# Fitting a minibinder to a TIGR04076 family protein

The starting design is a 74-residue minibinder that rests its second and third helices against a bacterial TIGR04076 family protein.

Target sequence: MYKVKIEVIKTHFDEDLAKEFGVDSVCPMHKVGESFISLGFDKPQGFCDEAWKAIYQYVFALAHSDRENVFYFKDWIKKPGIAINSCNDGIRPVIFKLTRLDSKAQIDDFYKE

Starting binder sequence: GKFEEIMELARQINPNPVVVEAFENFVKEILSASKEDALRLADLGKKELRKVLSPEDRKKLDRIYELLKQMINQ

On binder helix 2, A22, F23 and F26 gather around the target's F60, while N25 hydrogen-bonds to the backbone of target H64 and E21 forms a salt bridge with target R67. Helix 3 runs from the target's I107, F110 and Y111 across its F41 to its Y56. From a loop, binder N14 hydrogen-bonds to target Q57.

All structures and binding effects here come from computed models of the complex, not from measurements.

## 1. E48→I and V52→A

On binder helix 3, E48 lies against target F41 and D42, and V52 against target K53 and Y56. What happens when they become isoleucine and alanine?

The predicted effect is negative, so the starting design remains the current lead. I48 meets target F41 and F110, A52 keeps only target Y56, and binder L49 reaches target F60. Losing the target's D42 and K53 may outweigh these gains, though neither substitution is tested alone.

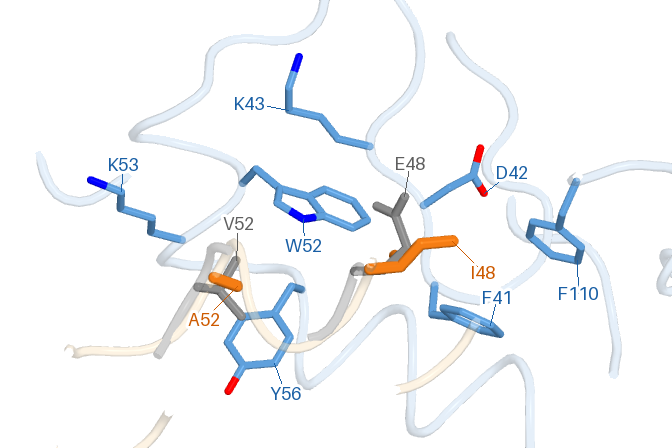
E48→I and V52→A near target F41, D42, K53 and Y56, with old side chains gray, new ones orange and target residues blue. Dashes in these pictures mark polar contacts in a single prediction; some don't hold up in repeat predictions, and the text doesn't count them.

## 2. R40→K

Binder R40, on helix 3, touches target I107 and Y111 and forms a salt bridge with target D108. How does lysine compare?

Predicted binding is about the same, and arginine stays. K40 retains only target I107, which binder D37 now also contacts. The salt bridge seems dispensable here.

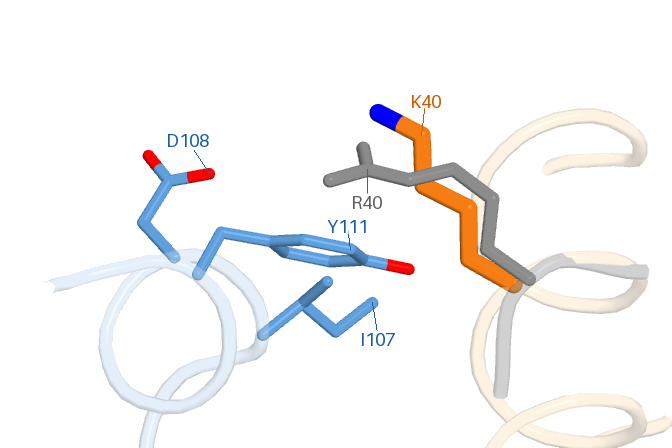
R40→K beside target I107, D108 and Y111.

## 3. E21→G and A22→L

On binder helix 2, E21 pairs with target R67 near the like-charged D66, and A22 nestles against target F60, A61 and H64. What do glycine and leucine do here?

This variant is predicted to bind far worse and is dropped. It cannot be placed reliably on the target, so its contacts are unknown. Leucine may be too bulky, while glycine removes a charge and may loosen the helix; either could be responsible.

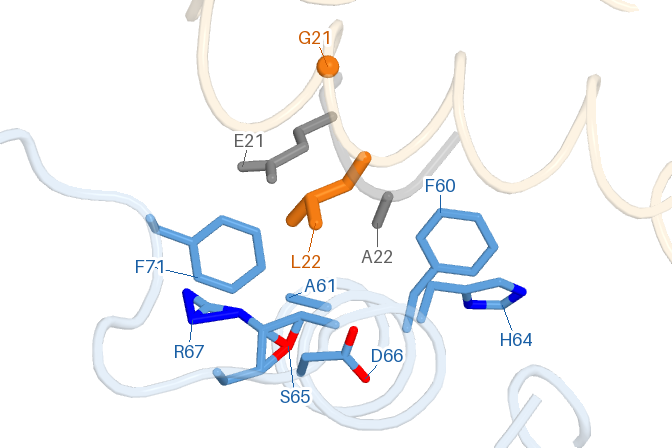
E21→G and A22→L with target F60, A61, H64, D66 and R67.

## 4. N16→E and E29→R

The binder's loop residue N16 grazes target Q57, and E29 on helix 2 brushes target M1 and H64. What follows from adding one charge and reversing another?

The predicted effect is neutral, and neither substitution is kept. E16 has no lasting target contact, R29 only skims target M1, and binder D37 gains target I107. Both altered positions are probably too peripheral in this design for charge to matter much.

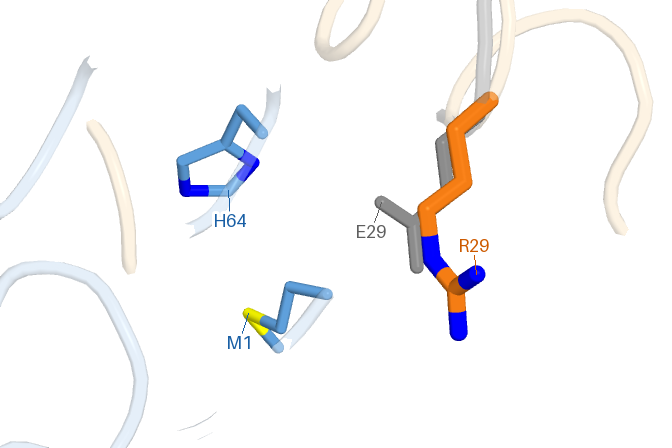
E29→R near target M1 and H64.

## 5. D37→N

Binder D37, on helix 3, only just reaches target I107. Does swapping its acid for an amide matter?

Hardly, according to the prediction, so aspartate remains. N37 makes the same glancing contact, suggesting that the charge contributes little.

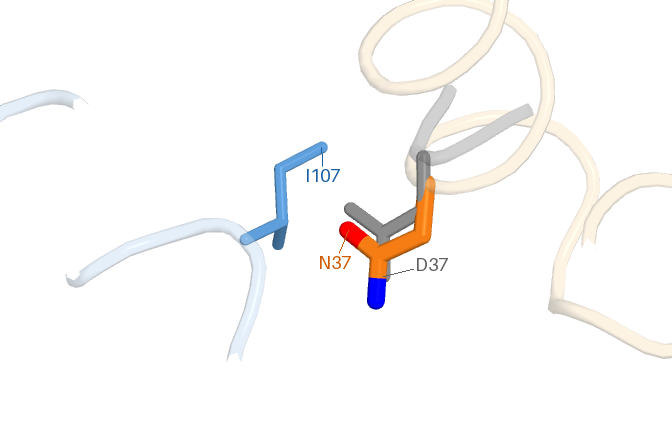
D37→N next to target I107.

## 6. A22→P

Binder A22 sits against target F60, A61 and H64. How does proline fare in its place?

The predicted effect is negative, and alanine stays. No dependable arrangement of the complex emerges. Proline lacks the backbone NH used in helical hydrogen bonds, so it may distort helix 2 where it meets the target.

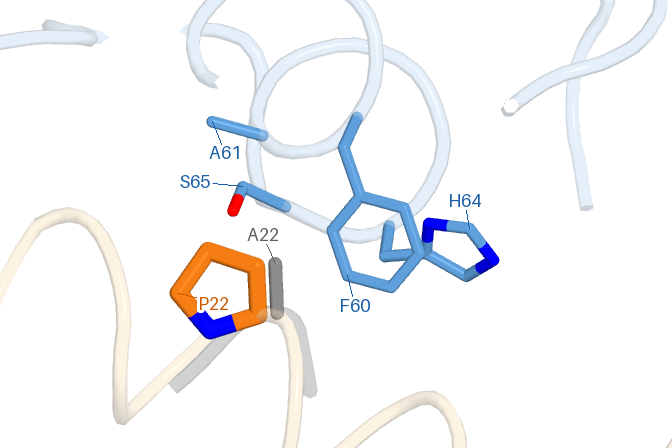
A22→P among target F60, A61, H64 and S65.

## 7. G45→A and L49→F

On binder helix 3, G45 scarcely reaches target F41, and L49 leans on target Y56. What comes of enlarging both?

The variant is predicted to bind better and becomes the current lead. A45 rests against target F41, while F49 contacts target F41, Y56 and F60. The new ring plausibly fills this aromatic patch, and alanine may steady the helix, but their contributions cannot be separated.

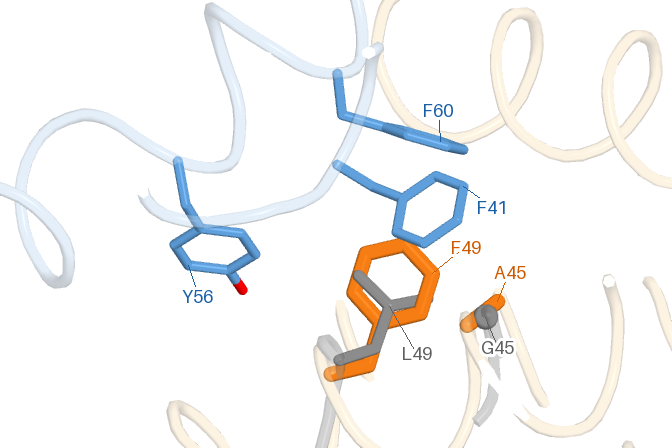
G45→A and L49→F with target F41, Y56 and F60.

## 8. L39→N

Binder L39, on helix 3, has no consistent contact with the target. What does a polar asparagine change?

Predicted binding holds level, and leucine is retained. N39 likewise stays out of the interface, which probably explains the tolerance. Nearby, binder R40 gains a backbone hydrogen bond to target Y111 and binder L41 contacts target I107, without evident benefit.

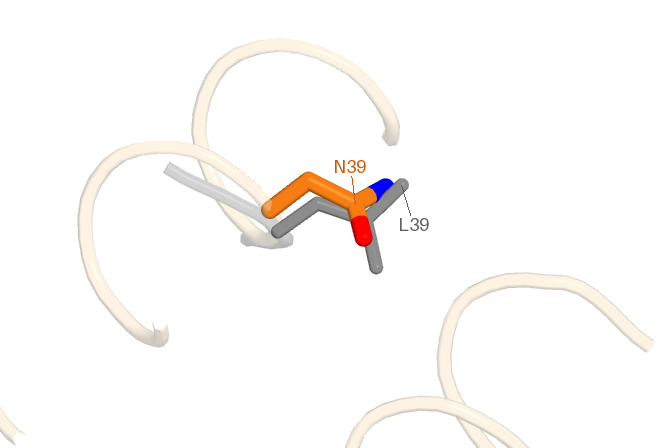
L39→N, with no target residue close enough to be drawn.

## 9. R40→K

In the current lead, which carries A45 and F49, binder R40 pairs with target D108 and touches target Y111. What does lysine do in this setting?

Here the predicted effect is positive, and K40 is carried forward. It gives up the salt bridge but lies against both target I107 and Y111. Its hydrocarbon stem may suit that surface: the I107 contact is now a gain, whereas in variant 2 arginine already had it.

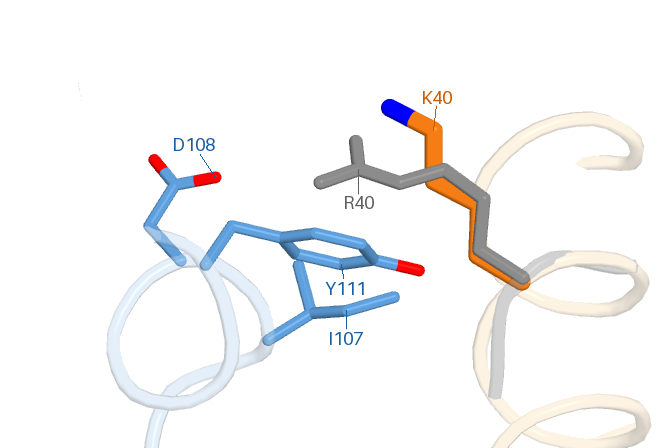
R40→K alongside target I107, D108 and Y111.

## 10. E29→Y

Binder E29 now touches target M1 and hydrogen-bonds to its backbone. How does tyrosine perform there?

The variant is predicted to bind worse and is set aside. Y29 contacts target M1 and I107 but loses the hydrogen bond. Binder K40 and L44 lose target I107 and Y111 respectively, although binder F26 gains target M1 and binder L41 gains target F110. The ring may displace helix 3 from useful contacts.

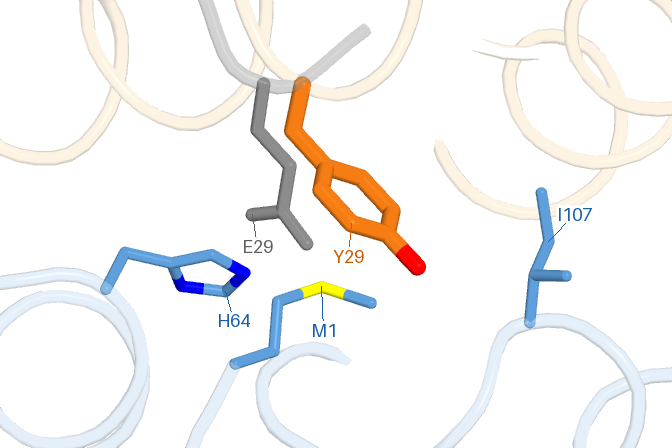
E29→Y near target M1, H64 and I107.

## 11. F23→N

Binder F23, on helix 2, rests on target F60. What if its ring gives way to a small amide?

Little changes in predicted binding, and phenylalanine stays. N23 still touches target F60, though binder A22 loses target A61. An aromatic ring appears unnecessary at this position.

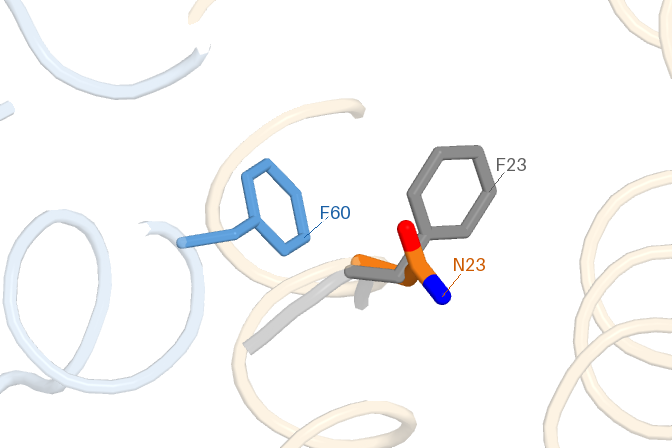
F23→N beside target F60.

## 12. A22→W

The methyl group of binder A22 meets target F60, A61 and H64. What is the effect of tryptophan?

The predicted effect is strongly negative, so alanine remains. The binder's position becomes uncertain, as in the leucine and proline variants. Together they suggest a tight site needing a small, helix-friendly residue.

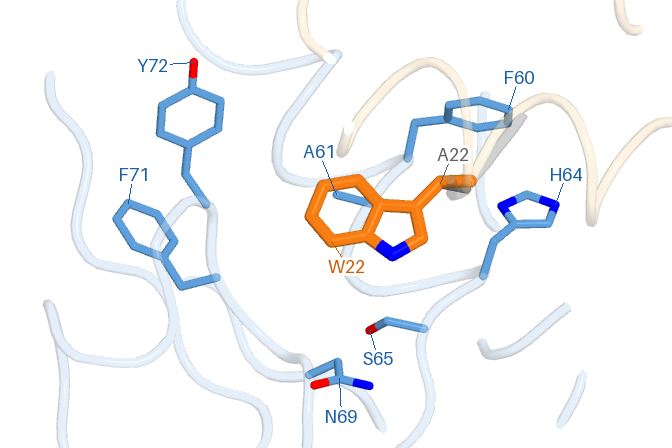
A22→W with target F60, A61, H64 and F71.

## 13. F26→L

On binder helix 2, F26 spans target F41, F60 and H64. How does leucine compare?

It is predicted to bind worse and is not adopted. L26 keeps target F60 and H64 but loses F41. Binder E29 also loses its packing against target M1, while binder V18 and V19 gain target F71 and F60 respectively. A branched side chain may fit these rings less well than a flat one.

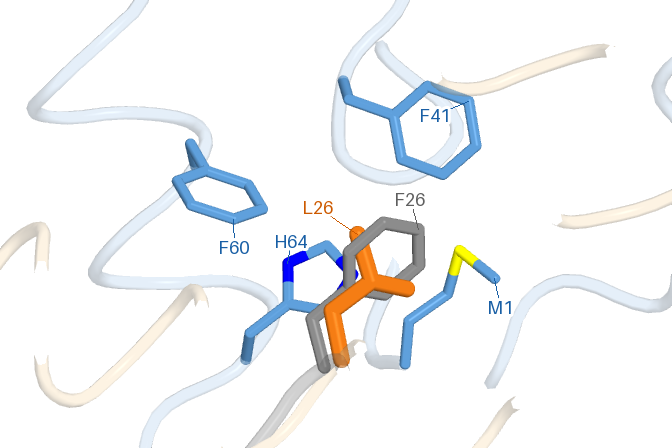
F26→L among target M1, F41, F60 and H64.

## 14. L53→F

Binder L53, in a loop, lightly brushes target Y56. What does phenylalanine do there?

The prediction is essentially unchanged, as is the current lead. F53 settles against target Y56, and binder V18 and V52 gain target F71 and W52 respectively, while binder E29 loses packing against target M1. Extra contact evidently need not improve predicted binding.

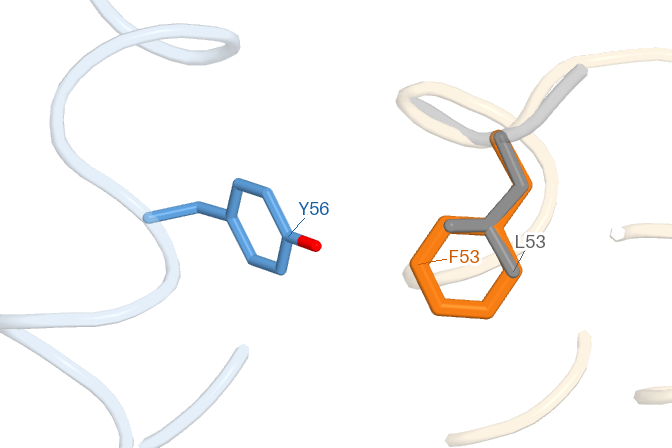
L53→F next to target Y56.

## 15. F49→Y

Binder F49 sits among target F41, Y56 and F60. What follows from adding a hydroxyl to its ring?

Predicted binding becomes far worse, and phenylalanine is kept. Y49 touches the same residues; elsewhere, binder V18 gains target F71 and binder D37 loses target I107. These contacts do not explain so large an effect. One possibility is that the hydroxyl is buried without a hydrogen-bond partner.

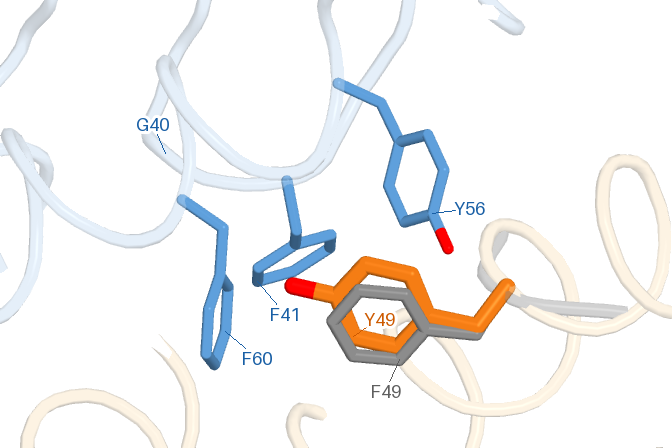
F49→Y with target G40, F41, Y56 and F60.

## 16. F26→H

Binder F26 contacts target F41, F60 and H64. What happens with histidine's smaller, more polar ring?

The predicted effect is positive, making this the current lead. H26 keeps target F60 and H64, and binder N25 gains packing against H64, while binder H26 and L41 both lack the earlier contact with target F41. Leucine at position 26 had the same partners, so histidine's advantage may lie in combining flatness with polarity.

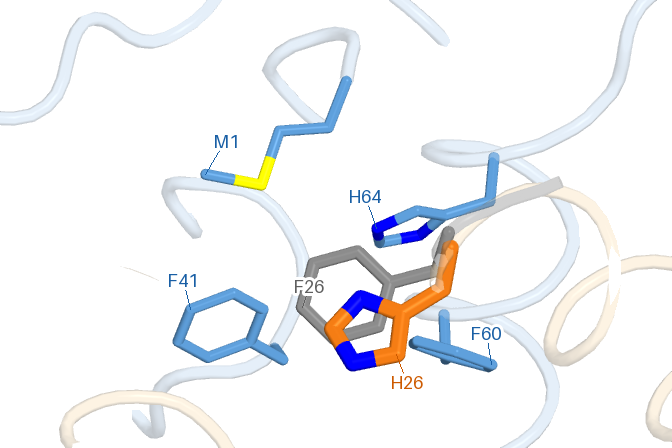
F26→H near target M1, F41, F60 and H64.

## 17. V18→W and D37→L

Binder V18 on helix 2 touches target F71, and D37 on helix 3 touches target I107. How do tryptophan and leucine fare together?

The pair is predicted to bind far worse and is discarded. W18 spreads across target Q57, Y58, A61, V70 and F71, while L37 keeps target I107. Binder K40 shifts from target I107 to Y111, binder E48 hydrogen-bonds to the backbone of target K43, and binder F49 loses target Y56. Tryptophan may push the binder out of position, though leucine's part cannot be excluded.

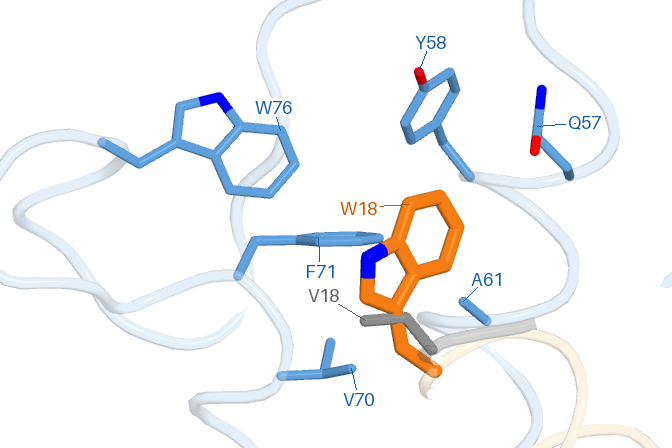
V18→W with target Q57, Y58, A61, V70 and F71.

## 18. A45→R

Binder A45 lies against target F41. What does a long, charged arginine do there?

A large negative effect is predicted, and alanine stays. R45 reaches target M1 and F41, and binder K40 gains target Y111. However, binder N25 and H26 lose their packing against target H64, as does binder E29 against target M1. Arginine probably wedges helix 2 away from the target.

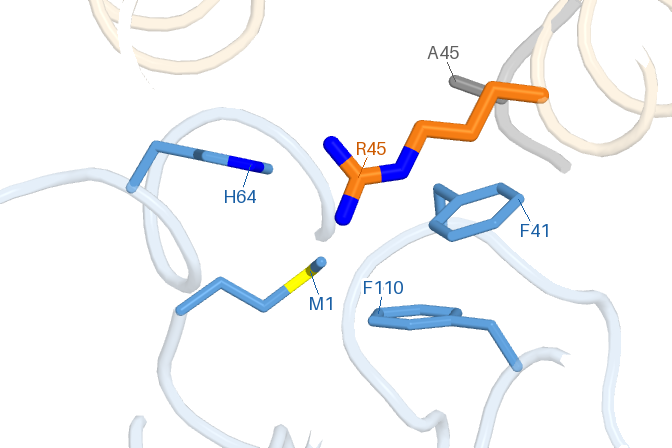
A45→R among target M1, F41, H64 and F110.

## 19. K46→Q

Binder K46, on helix 3, makes no persistent target contact. Does uncharged glutamine alter anything?

The predicted effect is negligible, and lysine remains. Q46 also stays clear of the target, so the charge here probably matters little.

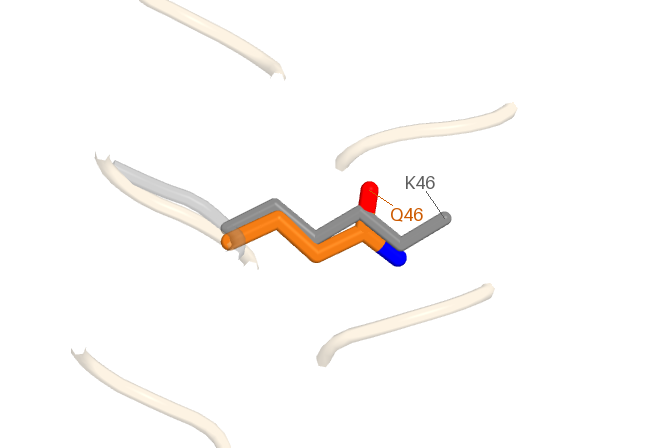
K46→Q, with no target residue near enough to be shown.

## What the predictions favor

The best design is variant 16, which carries F26→H, R40→K, G45→A and L49→F. It is predicted to bind far better than the starting design, with a confidently modelled interface.

Final binder sequence: GKFEEIMELARQINPNPVVVEAFENHVKEILSASKEDALKLADLAKKEFRKVLSPEDRKKLDRIYELLKQMINQ

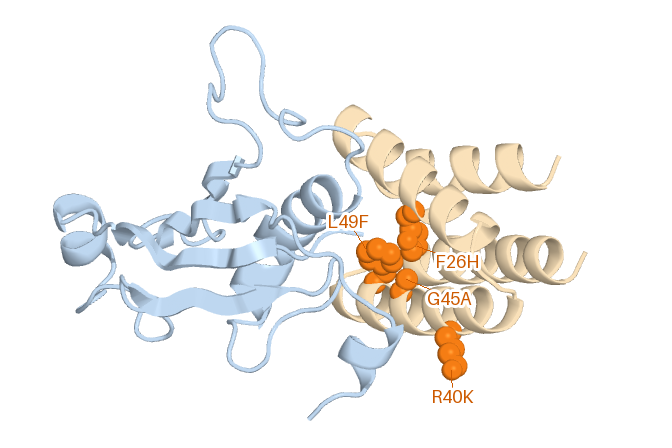
The final complex, with the target pale blue, the binder pale orange and the side chains that differ from the start as orange spheres.

The predictions favor a binder that covers the target's aromatic F41, Y56 and F60 with phenylalanine at position 49 and alanine at 45, a pair whose benefit appears together. On helix 2, they favor alanine at 22, against target F60 and A61, and a flat ring at 26, preferably histidine, against target F60 and H64.

Around this core, binder L41 and L44 supply nonpolar contact with the target's I107, F110 and Y111 region, where lysine is preferred at binder position 40 once A45 and F49 are present. Binder E48 and V52 are better retained than jointly changed to isoleucine and alanine. Binder N14, E21, N25 and E29 provide polar links to target Q57, R67, H64 and M1 respectively. Binder positions 23, 39, 46 and 53 tolerate the substitutions tried, as 37 does asparagine.

The predictions argue against bulk or proline at binder position 22, arginine at 45, a hydroxyl on the ring at 49, leucine at 26, tyrosine at 29, and tryptophan at 18 combined with leucine at 37. They favor side chains matched in size and polarity to their site over ones that simply touch more of the target.